# Editing a minibinder against a Bacillaceae DUF4830 domain-containing protein

Target, a DUF4830 domain-containing protein from Bacillaceae: MKKFFFLTVCFLLITLTACSEKEQTIDMNRVSKETMITKKYLEEKGYTLVSFVGKSREVLTKEYLASIRGQQEWKVQPVKPDPFIGKAIQRVTFVVKNHPLNKQYHGEIRVTVFLYQNKVIGGTSFAPENDGAVHSLDGKND

Starting minibinder: MEEVIKQIAKELAKKIPGDDLYPLILRVVNRLEYEFPELEGWDEVEKIIKKEASIAYKAEKARRQ

All structures and binding outcomes here were computed rather than measured, and may not hold in reality.

Trial 1. The edit p.Lys15Ile replaced a lysine in binder helix 1 that formed a salt bridge with target Asp131. Due to this edit, the predicted interaction was severely undermined, and the starting design was kept. The variant could not be placed reliably on the target. Isoleucine cannot pair with a carboxylate, so loss of the salt bridge was the likely cause.

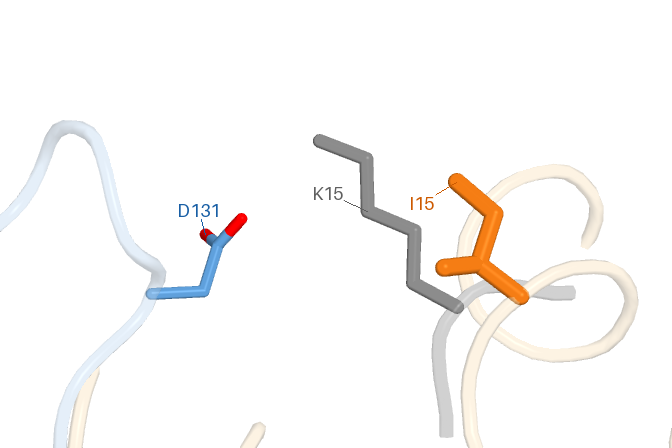
Close-up of p.Lys15Ile laid onto the earlier design's pose, with the old side chain in gray, the new one in orange and target Asp131 in blue. Throughout, dashed lines are the polar contacts of just the one model drawn; the description keeps to bonds found in a majority of the models.

Trial 2. The edits p.Ile16Tyr/p.Ile25Lys changed a binder loop residue with no lasting target contact and a helix 2 residue that lay against target Ile68. Checked in silico, the pair looked like an upgrade on the starting design and was carried forward. Binder Tyr16 hydrogen-bonded to the backbone of target Asn130, and both rested on and hydrogen-bonded to target Asp131. Binder Lys25 stayed against target Ile68, which gained binder Leu26 as a neighbour and lost binder Lys50. The tyrosine's new bonds plausibly helped, though the two edits were not separated.

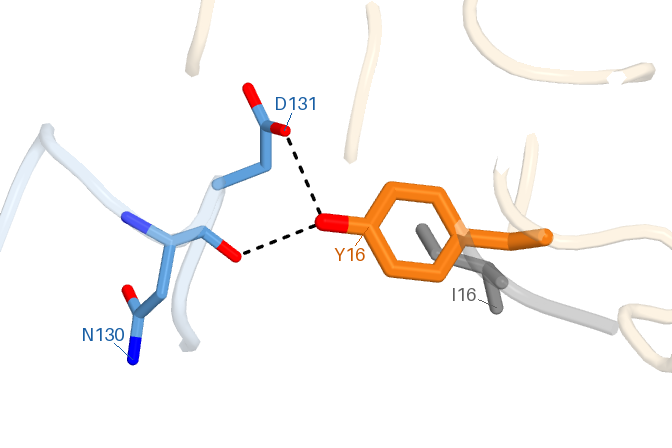
The p.Ile16Tyr edit with target Asn130 and Asp131.

Trial 3. In binder helix 3, p.Glu46Ile replaced a glutamate that touched target Ser67 and Ile68 and hydrogen-bonded to the target backbone at Ile68 and Arg69. The modelled interface was likely better than that of the best design so far, and the edit was kept. Binder Ile46 only grazed target Ile68 and Arg69. Elsewhere, binder Tyr22 met target Ile68, and binder Glu40 hydrogen-bonded to the backbone of target Arg57, while binder Val29 left Ile68. The isoleucine's own contacts did not explain the gain, which may have come from a shift in how the binder sat.

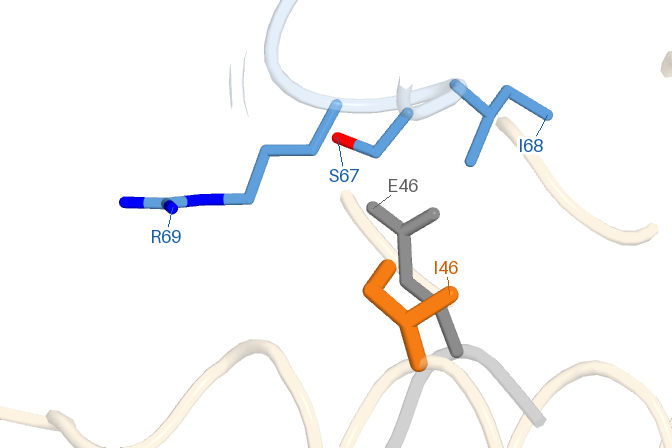
The p.Glu46Ile edit with target Ser67, Ile68 and Arg69.

Trial 4. The edit p.Ile46Met put a longer, more flexible side chain where the binder brushed target Ile68 and Arg69. Compared with the best design so far, its predicted binding was judged about equivalent, so isoleucine stayed. Binder Met46 made fuller contact with target Ile68, but that extra packing apparently added little.

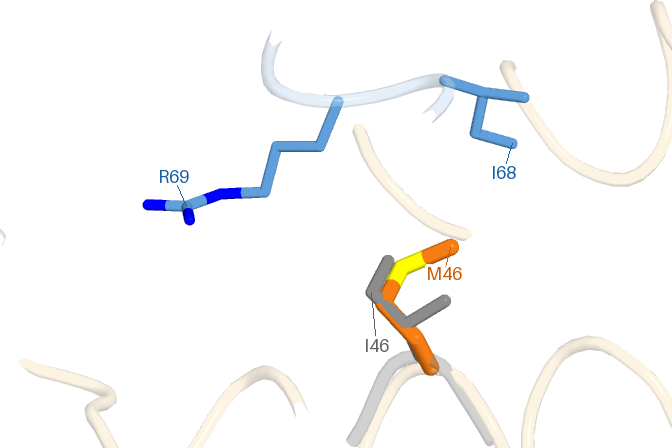
The p.Ile46Met edit with target Ile68 and Arg69.

Trial 5. The edits p.Tyr16Asp/p.Arg27Phe replaced the binder tyrosine bonded to target Asn130 and Asp131, and a helix 2 arginine that hydrogen-bonded to the Asn130 backbone. In this variant, predicted recognition of the target was far poorer than in the best design so far, and both edits were dropped. No dependable binding geometry emerged. The new aspartate may have repelled target Asp131, and a phenylalanine side chain cannot donate the arginine's hydrogen bond; either could have been responsible.

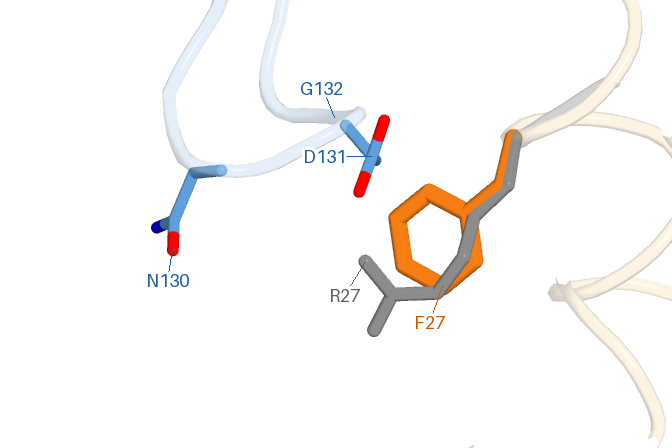
The p.Arg27Phe edit laid onto the earlier design's pose, with target Asn130, Asp131 and Gly132.

Trial 6. The edits p.Tyr16Leu/p.Glu40Gln changed two binder loop residues, the tyrosine at target Asn130 and Asp131 and the glutamate bonded to the backbone of target Arg57. In the modelled complex, the variant bound much less favorably than the best design so far and was discarded. Its position on the target was uncertain. Leucine lacks the tyrosine's hydrogen-bonding hydroxyl, and glutamine is a weaker acceptor than glutamate, so both sites may have suffered.

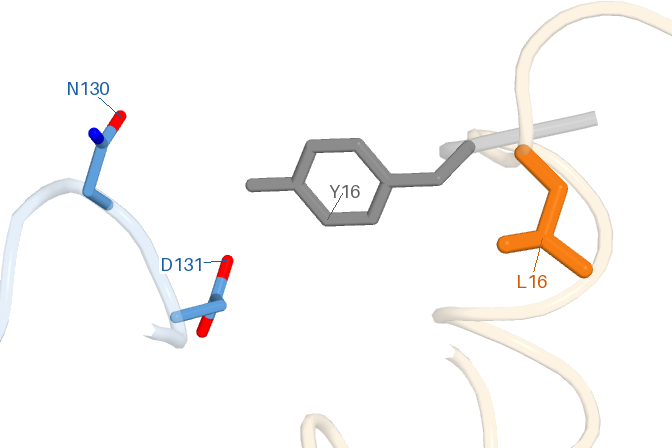
The p.Tyr16Leu edit laid onto the earlier design's pose, with target Asn130 and Asp131.

Trial 7. In binder helix 2, p.Tyr22Arg replaced a tyrosine resting on target Ile68. Due to this edit, the predicted interaction was reinforced, and the variant became the best design so far. Binder Arg22 still lay against target Ile68, and binder Val29 regained its contact there. No new salt bridge appeared. Arginine may have suited the site because its hydrocarbon stem can cover a nonpolar neighbour while its charged tip stays in water.

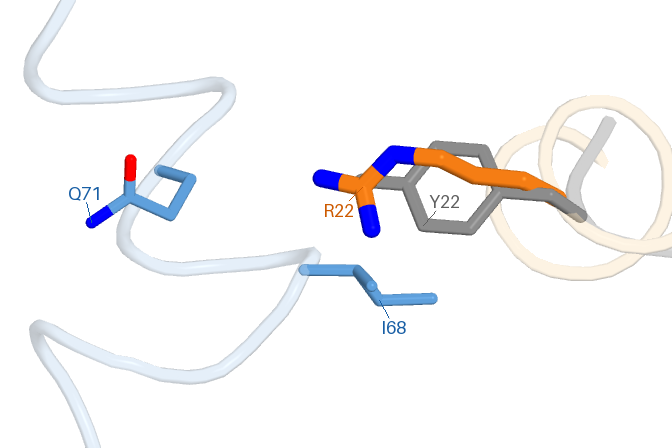
The p.Tyr22Arg edit with target Ile68 and Gln71.

Trial 8. The edit p.Glu38Asp shortened a binder loop residue that lay over target Gly54 and hydrogen-bonded to the backbone of target Lys55. Checked in silico, it looked like a downgrade from the best design so far and was not kept. Binder Asp38 retained the hydrogen bond but lost the glycine contact. With the charge unchanged, the missing methylene group was the likely cost.

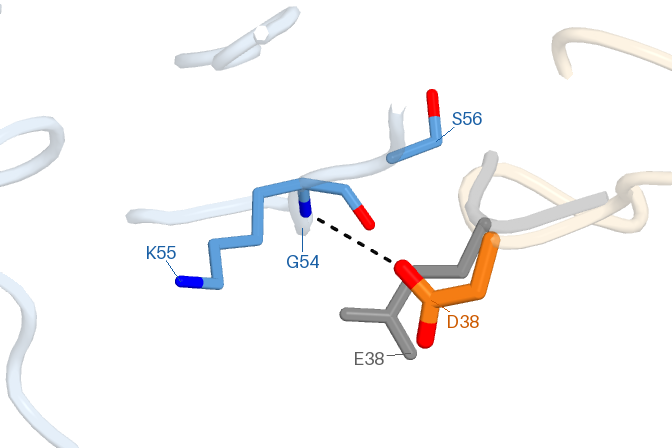
The p.Glu38Asp edit with target Gly54, Lys55 and Ser56.

Trial 9. The edit p.Arg22Phe replaced the binder arginine lying against target Ile68. The computed interface was likely far worse than that of the best design so far, so arginine stayed. The model gave no trustworthy arrangement of the complex. Since tyrosine had been tolerated here, the ring alone was an unlikely cause, and the position seemed to need a polar tip.

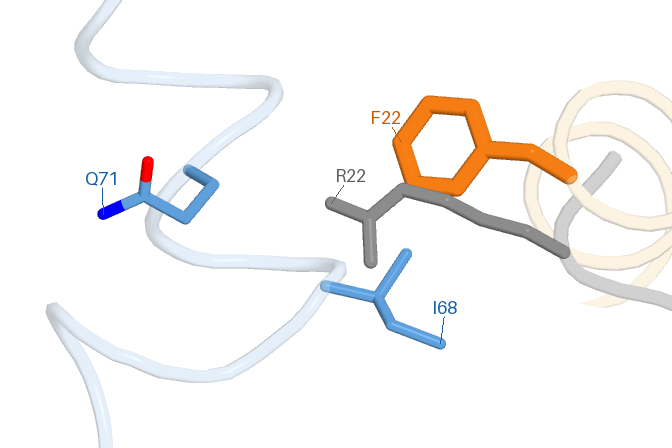
The p.Arg22Phe edit with target Ile68 and Gln71.

Trial 10. The edits p.Lys15Glu/p.Leu26Asn changed the binder lysine paired with target Asp131 and a helix 2 leucine nestled against target Ile68 and Gln72. Set against the best design so far, the variant's predicted binding was judged far worse, and neither edit was kept. Its contacts could not be assigned reliably. Repulsion between binder Glu15 and target Asp131 would fit trial 1, but putting a polar asparagine beside target Ile68 may also have hurt.

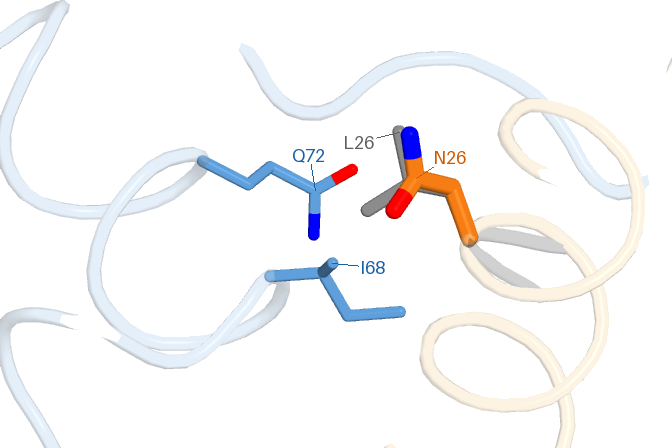
The p.Leu26Asn edit laid onto the earlier design's pose, with target Ile68 and Gln72.

Trial 11. The edits p.Arg27Lys/p.Ile46Tyr replaced the binder arginine, by then hydrogen-bonded to the target backbone at both Asn130 and Asp131, and the isoleucine that skimmed target Ile68 and Arg69. In this variant, predicted recognition was much poorer than in the best design so far, and the pair was set aside. Binder Lys27 touched target Asp131 without those hydrogen bonds, binder Tyr46 lay on target Ser67 and Ile68, and binder Tyr34 lost contact with target Phe126. The lost bonds, the bulky new ring or both could have unsettled the fit.

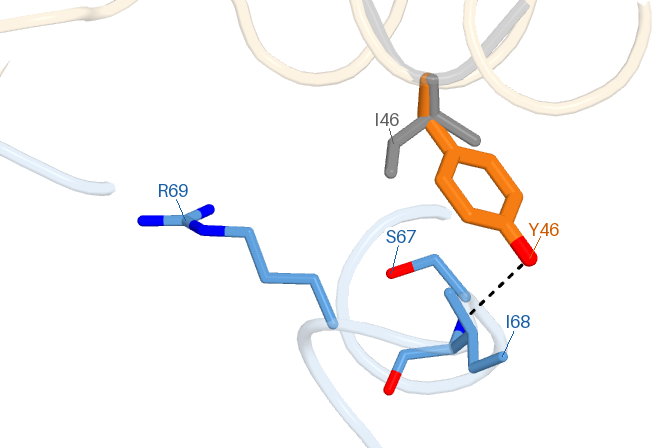
The p.Ile46Tyr edit with target Ser67, Ile68 and Arg69.

Trial 12. The edit p.Arg27Met changed only the binder arginine bonded to the backbone of target Asn130 and Asp131. In the modelled complex, the variant bound far less favorably than the best design so far and was rejected. It found no well-defined place on the target. Methionine is long but has neither a charge nor a side-chain hydrogen-bond donor, which suggested that reach alone was insufficient here.

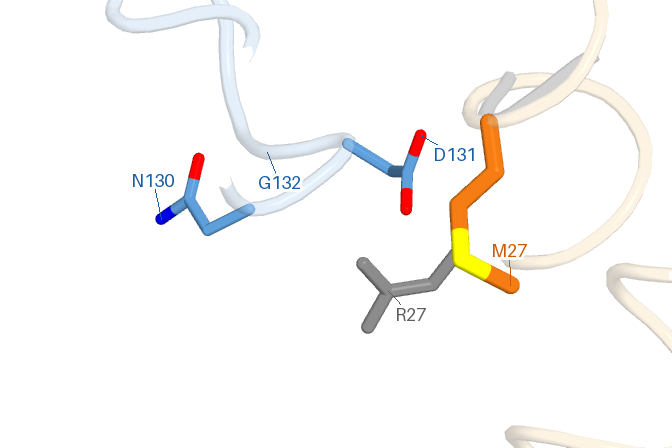
The p.Arg27Met edit laid onto the earlier design's pose, with target Asn130, Asp131 and Gly132.

Trial 13. The edits p.Arg27Lys/p.Glu33Asp changed that same backbone-bonded arginine and a binder helix 2 glutamate, which formed salt bridges with target Arg69 and Arg91 near the like charge of target Glu73. Due to these edits, the predicted interaction was reinforced, making this the best design so far. Binder Lys27 again touched target Asp131 without the backbone bonds, and binder Asp33, still near Glu73, kept only the Arg69 bridge. Binder Trp42 and Ile46 both reached target Tyr64, and Ile46 also met target Ser67. Binder Tyr16 lost its bond to target Asn130, and binder Val29 left target Ile68. Closer seating of helix 3 may have outweighed these losses. Lys27 was evidently acceptable in this setting, which cast suspicion on binder Tyr46 in trial 11, although Asp33 could instead have compensated for the lysine.

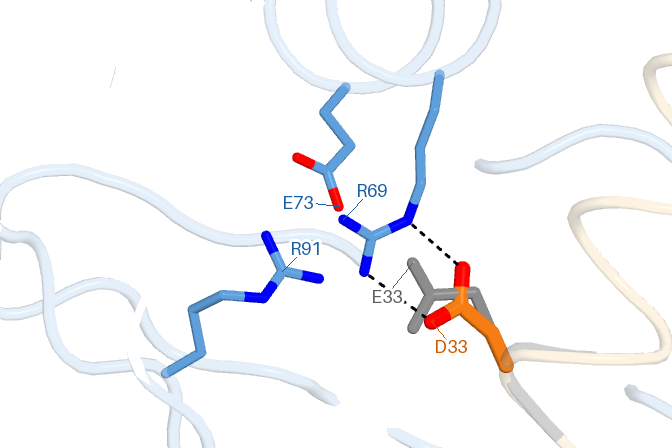
The p.Glu33Asp edit with target Arg69, Glu73 and Arg91.

Trial 14. The edits p.Leu12Val/p.Ile46Leu changed a binder helix 1 leucine in faint contact with target Asp131 and the isoleucine resting on target Tyr64 and Ser67. Checked in silico, the pair looked like a wash against the best design so far and was not adopted. Binder Val12 had no persistent target contact, binder Leu46 lay against target Tyr64 and Arg69, and binder Trp42 lost Tyr64. Both swaps were probably mild, though opposing effects could have cancelled.

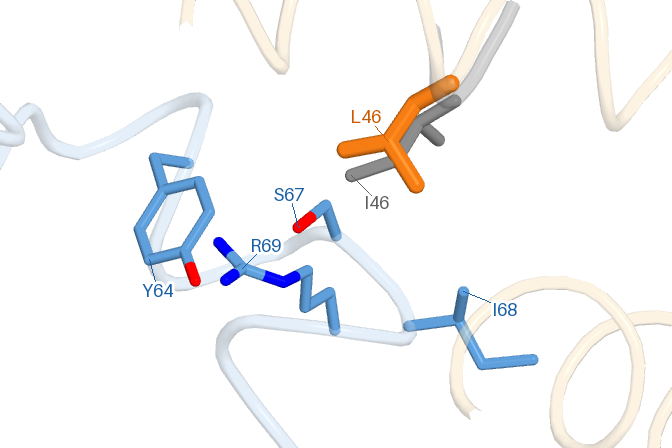
The p.Ile46Leu edit with target Tyr64, Ser67, Ile68 and Arg69.

Trial 15. The edit p.Leu26Phe enlarged the binder residue sitting against target Ile68 and Gln72. The predicted interface was likely much worse than that of the best design so far, and leucine was retained. Binder Phe26 touched the same residues, but binder Trp42 and Ile46 both came away from target Tyr64. The ring may have acted as a wedge that held helix 3 off that part of the target.

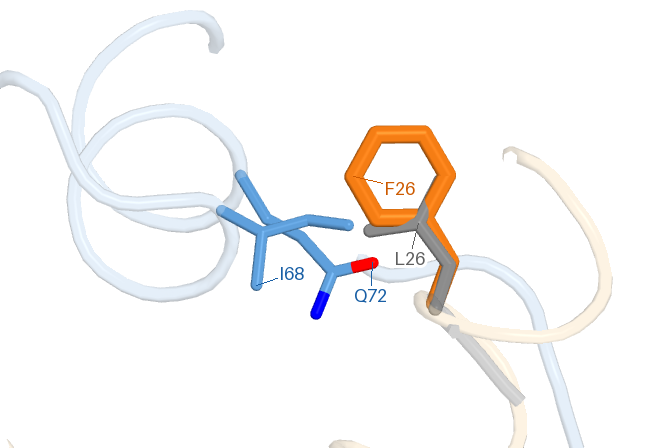
The p.Leu26Phe edit with target Ile68 and Gln72.

Trial 16. The edits p.Glu40Ile/p.Ile46Phe replaced the binder glutamate that lay along target Ser56 and Arg57, bonding to the latter's backbone, and the isoleucine on target Tyr64 and Ser67. Compared with the best design so far, computed binding was judged far worse, and both edits were dropped. No reliable placement was obtained. Isoleucine's side chain cannot accept the backbone hydrogen bond, and an aromatic ring at binder position 46 echoed trial 11, but neither explanation was isolated.

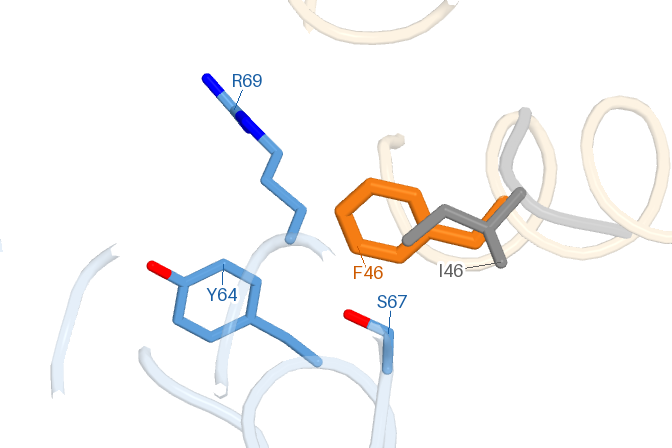
The p.Ile46Phe edit with target Tyr64, Ser67 and Arg69.

Trial 17. The edit p.Tyr16Thr replaced the binder tyrosine that covered and hydrogen-bonded to target Asp131. In this variant, predicted recognition was poorer than in the best design so far, so tyrosine stayed. Binder Thr16 made no sustained target contact. Binder Lys27 gained a salt bridge to target Asp131, but binder Lys15 and Arg31 lost theirs, and binder Tyr34 left target Phe126. Threonine's hydroxyl probably lacked the reach, and the tyrosine may also have helped organize the charges around Asp131.

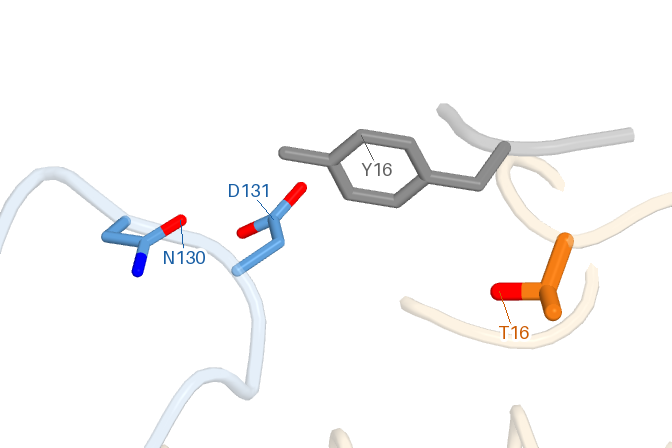
The p.Tyr16Thr edit with target Asn130 and Asp131.

The best design overall came from trial 13 and carried p.Ile16Tyr/p.Tyr22Arg/p.Ile25Lys/p.Arg27Lys/p.Glu33Asp/p.Glu46Ile. Its predicted binding was far better than that of the starting design, and its interface was modelled with confidence.

Final sequence: MEEVIKQIAKELAKKYPGDDLRPLKLKVVNRLDYEFPELEGWDEVIKIIKKEASIAYKAEKARRQ

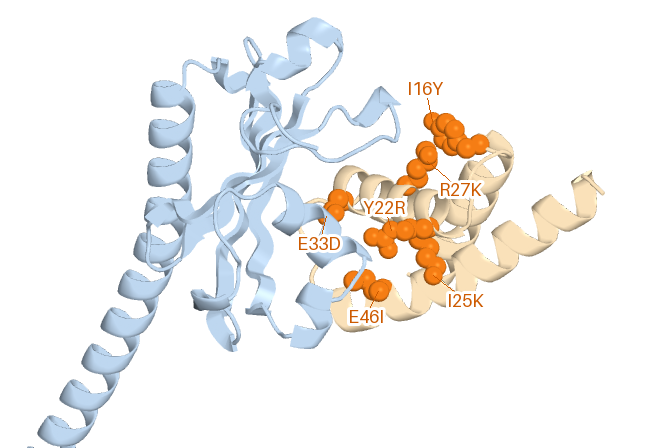
The whole final complex, with the target in pale blue, the binder in pale orange and the side chains that differ from the start as orange spheres.

The predictions favored a binder that surrounded target Asp131 with positive charges and hydrogen-bond donors: Lys15, Tyr16, Arg31 and a basic residue at position 27. Against target Ile68, they favored leucine at binder position 26 and long side chains with polar tips at 22 and 25, although Lys25 was introduced only together with Tyr16. Along the target strand from Gly54 to Arg57, binder Glu38 and Glu40 bonded to the backbone, with glutamate preferred over aspartate at 38.

Near target Tyr64 and Arg69, the predictions favored a medium-sized nonpolar residue at binder position 46, where isoleucine, methionine and, in a paired edit, leucine fared alike. Binder Asp33 supplied the salt bridge to Arg69 and was favored in combination with Lys27. Binder Asn30 (hydrogen-bonded to target Gln72 and Gly132), Tyr34 (on target Arg110, Phe126 and Pro128) and Trp42 (on target Glu58, Tyr64 and Arg69) also carried the modelled interface but were never varied.

Single edits argued against nonpolar replacements at binder positions 15 and 27, phenylalanine at 22 or 26, and shorter side chains at 16 or 38. Aromatic rings at 46 and loss of the glutamate at 40 were also disfavored in the predictions, though only in paired edits.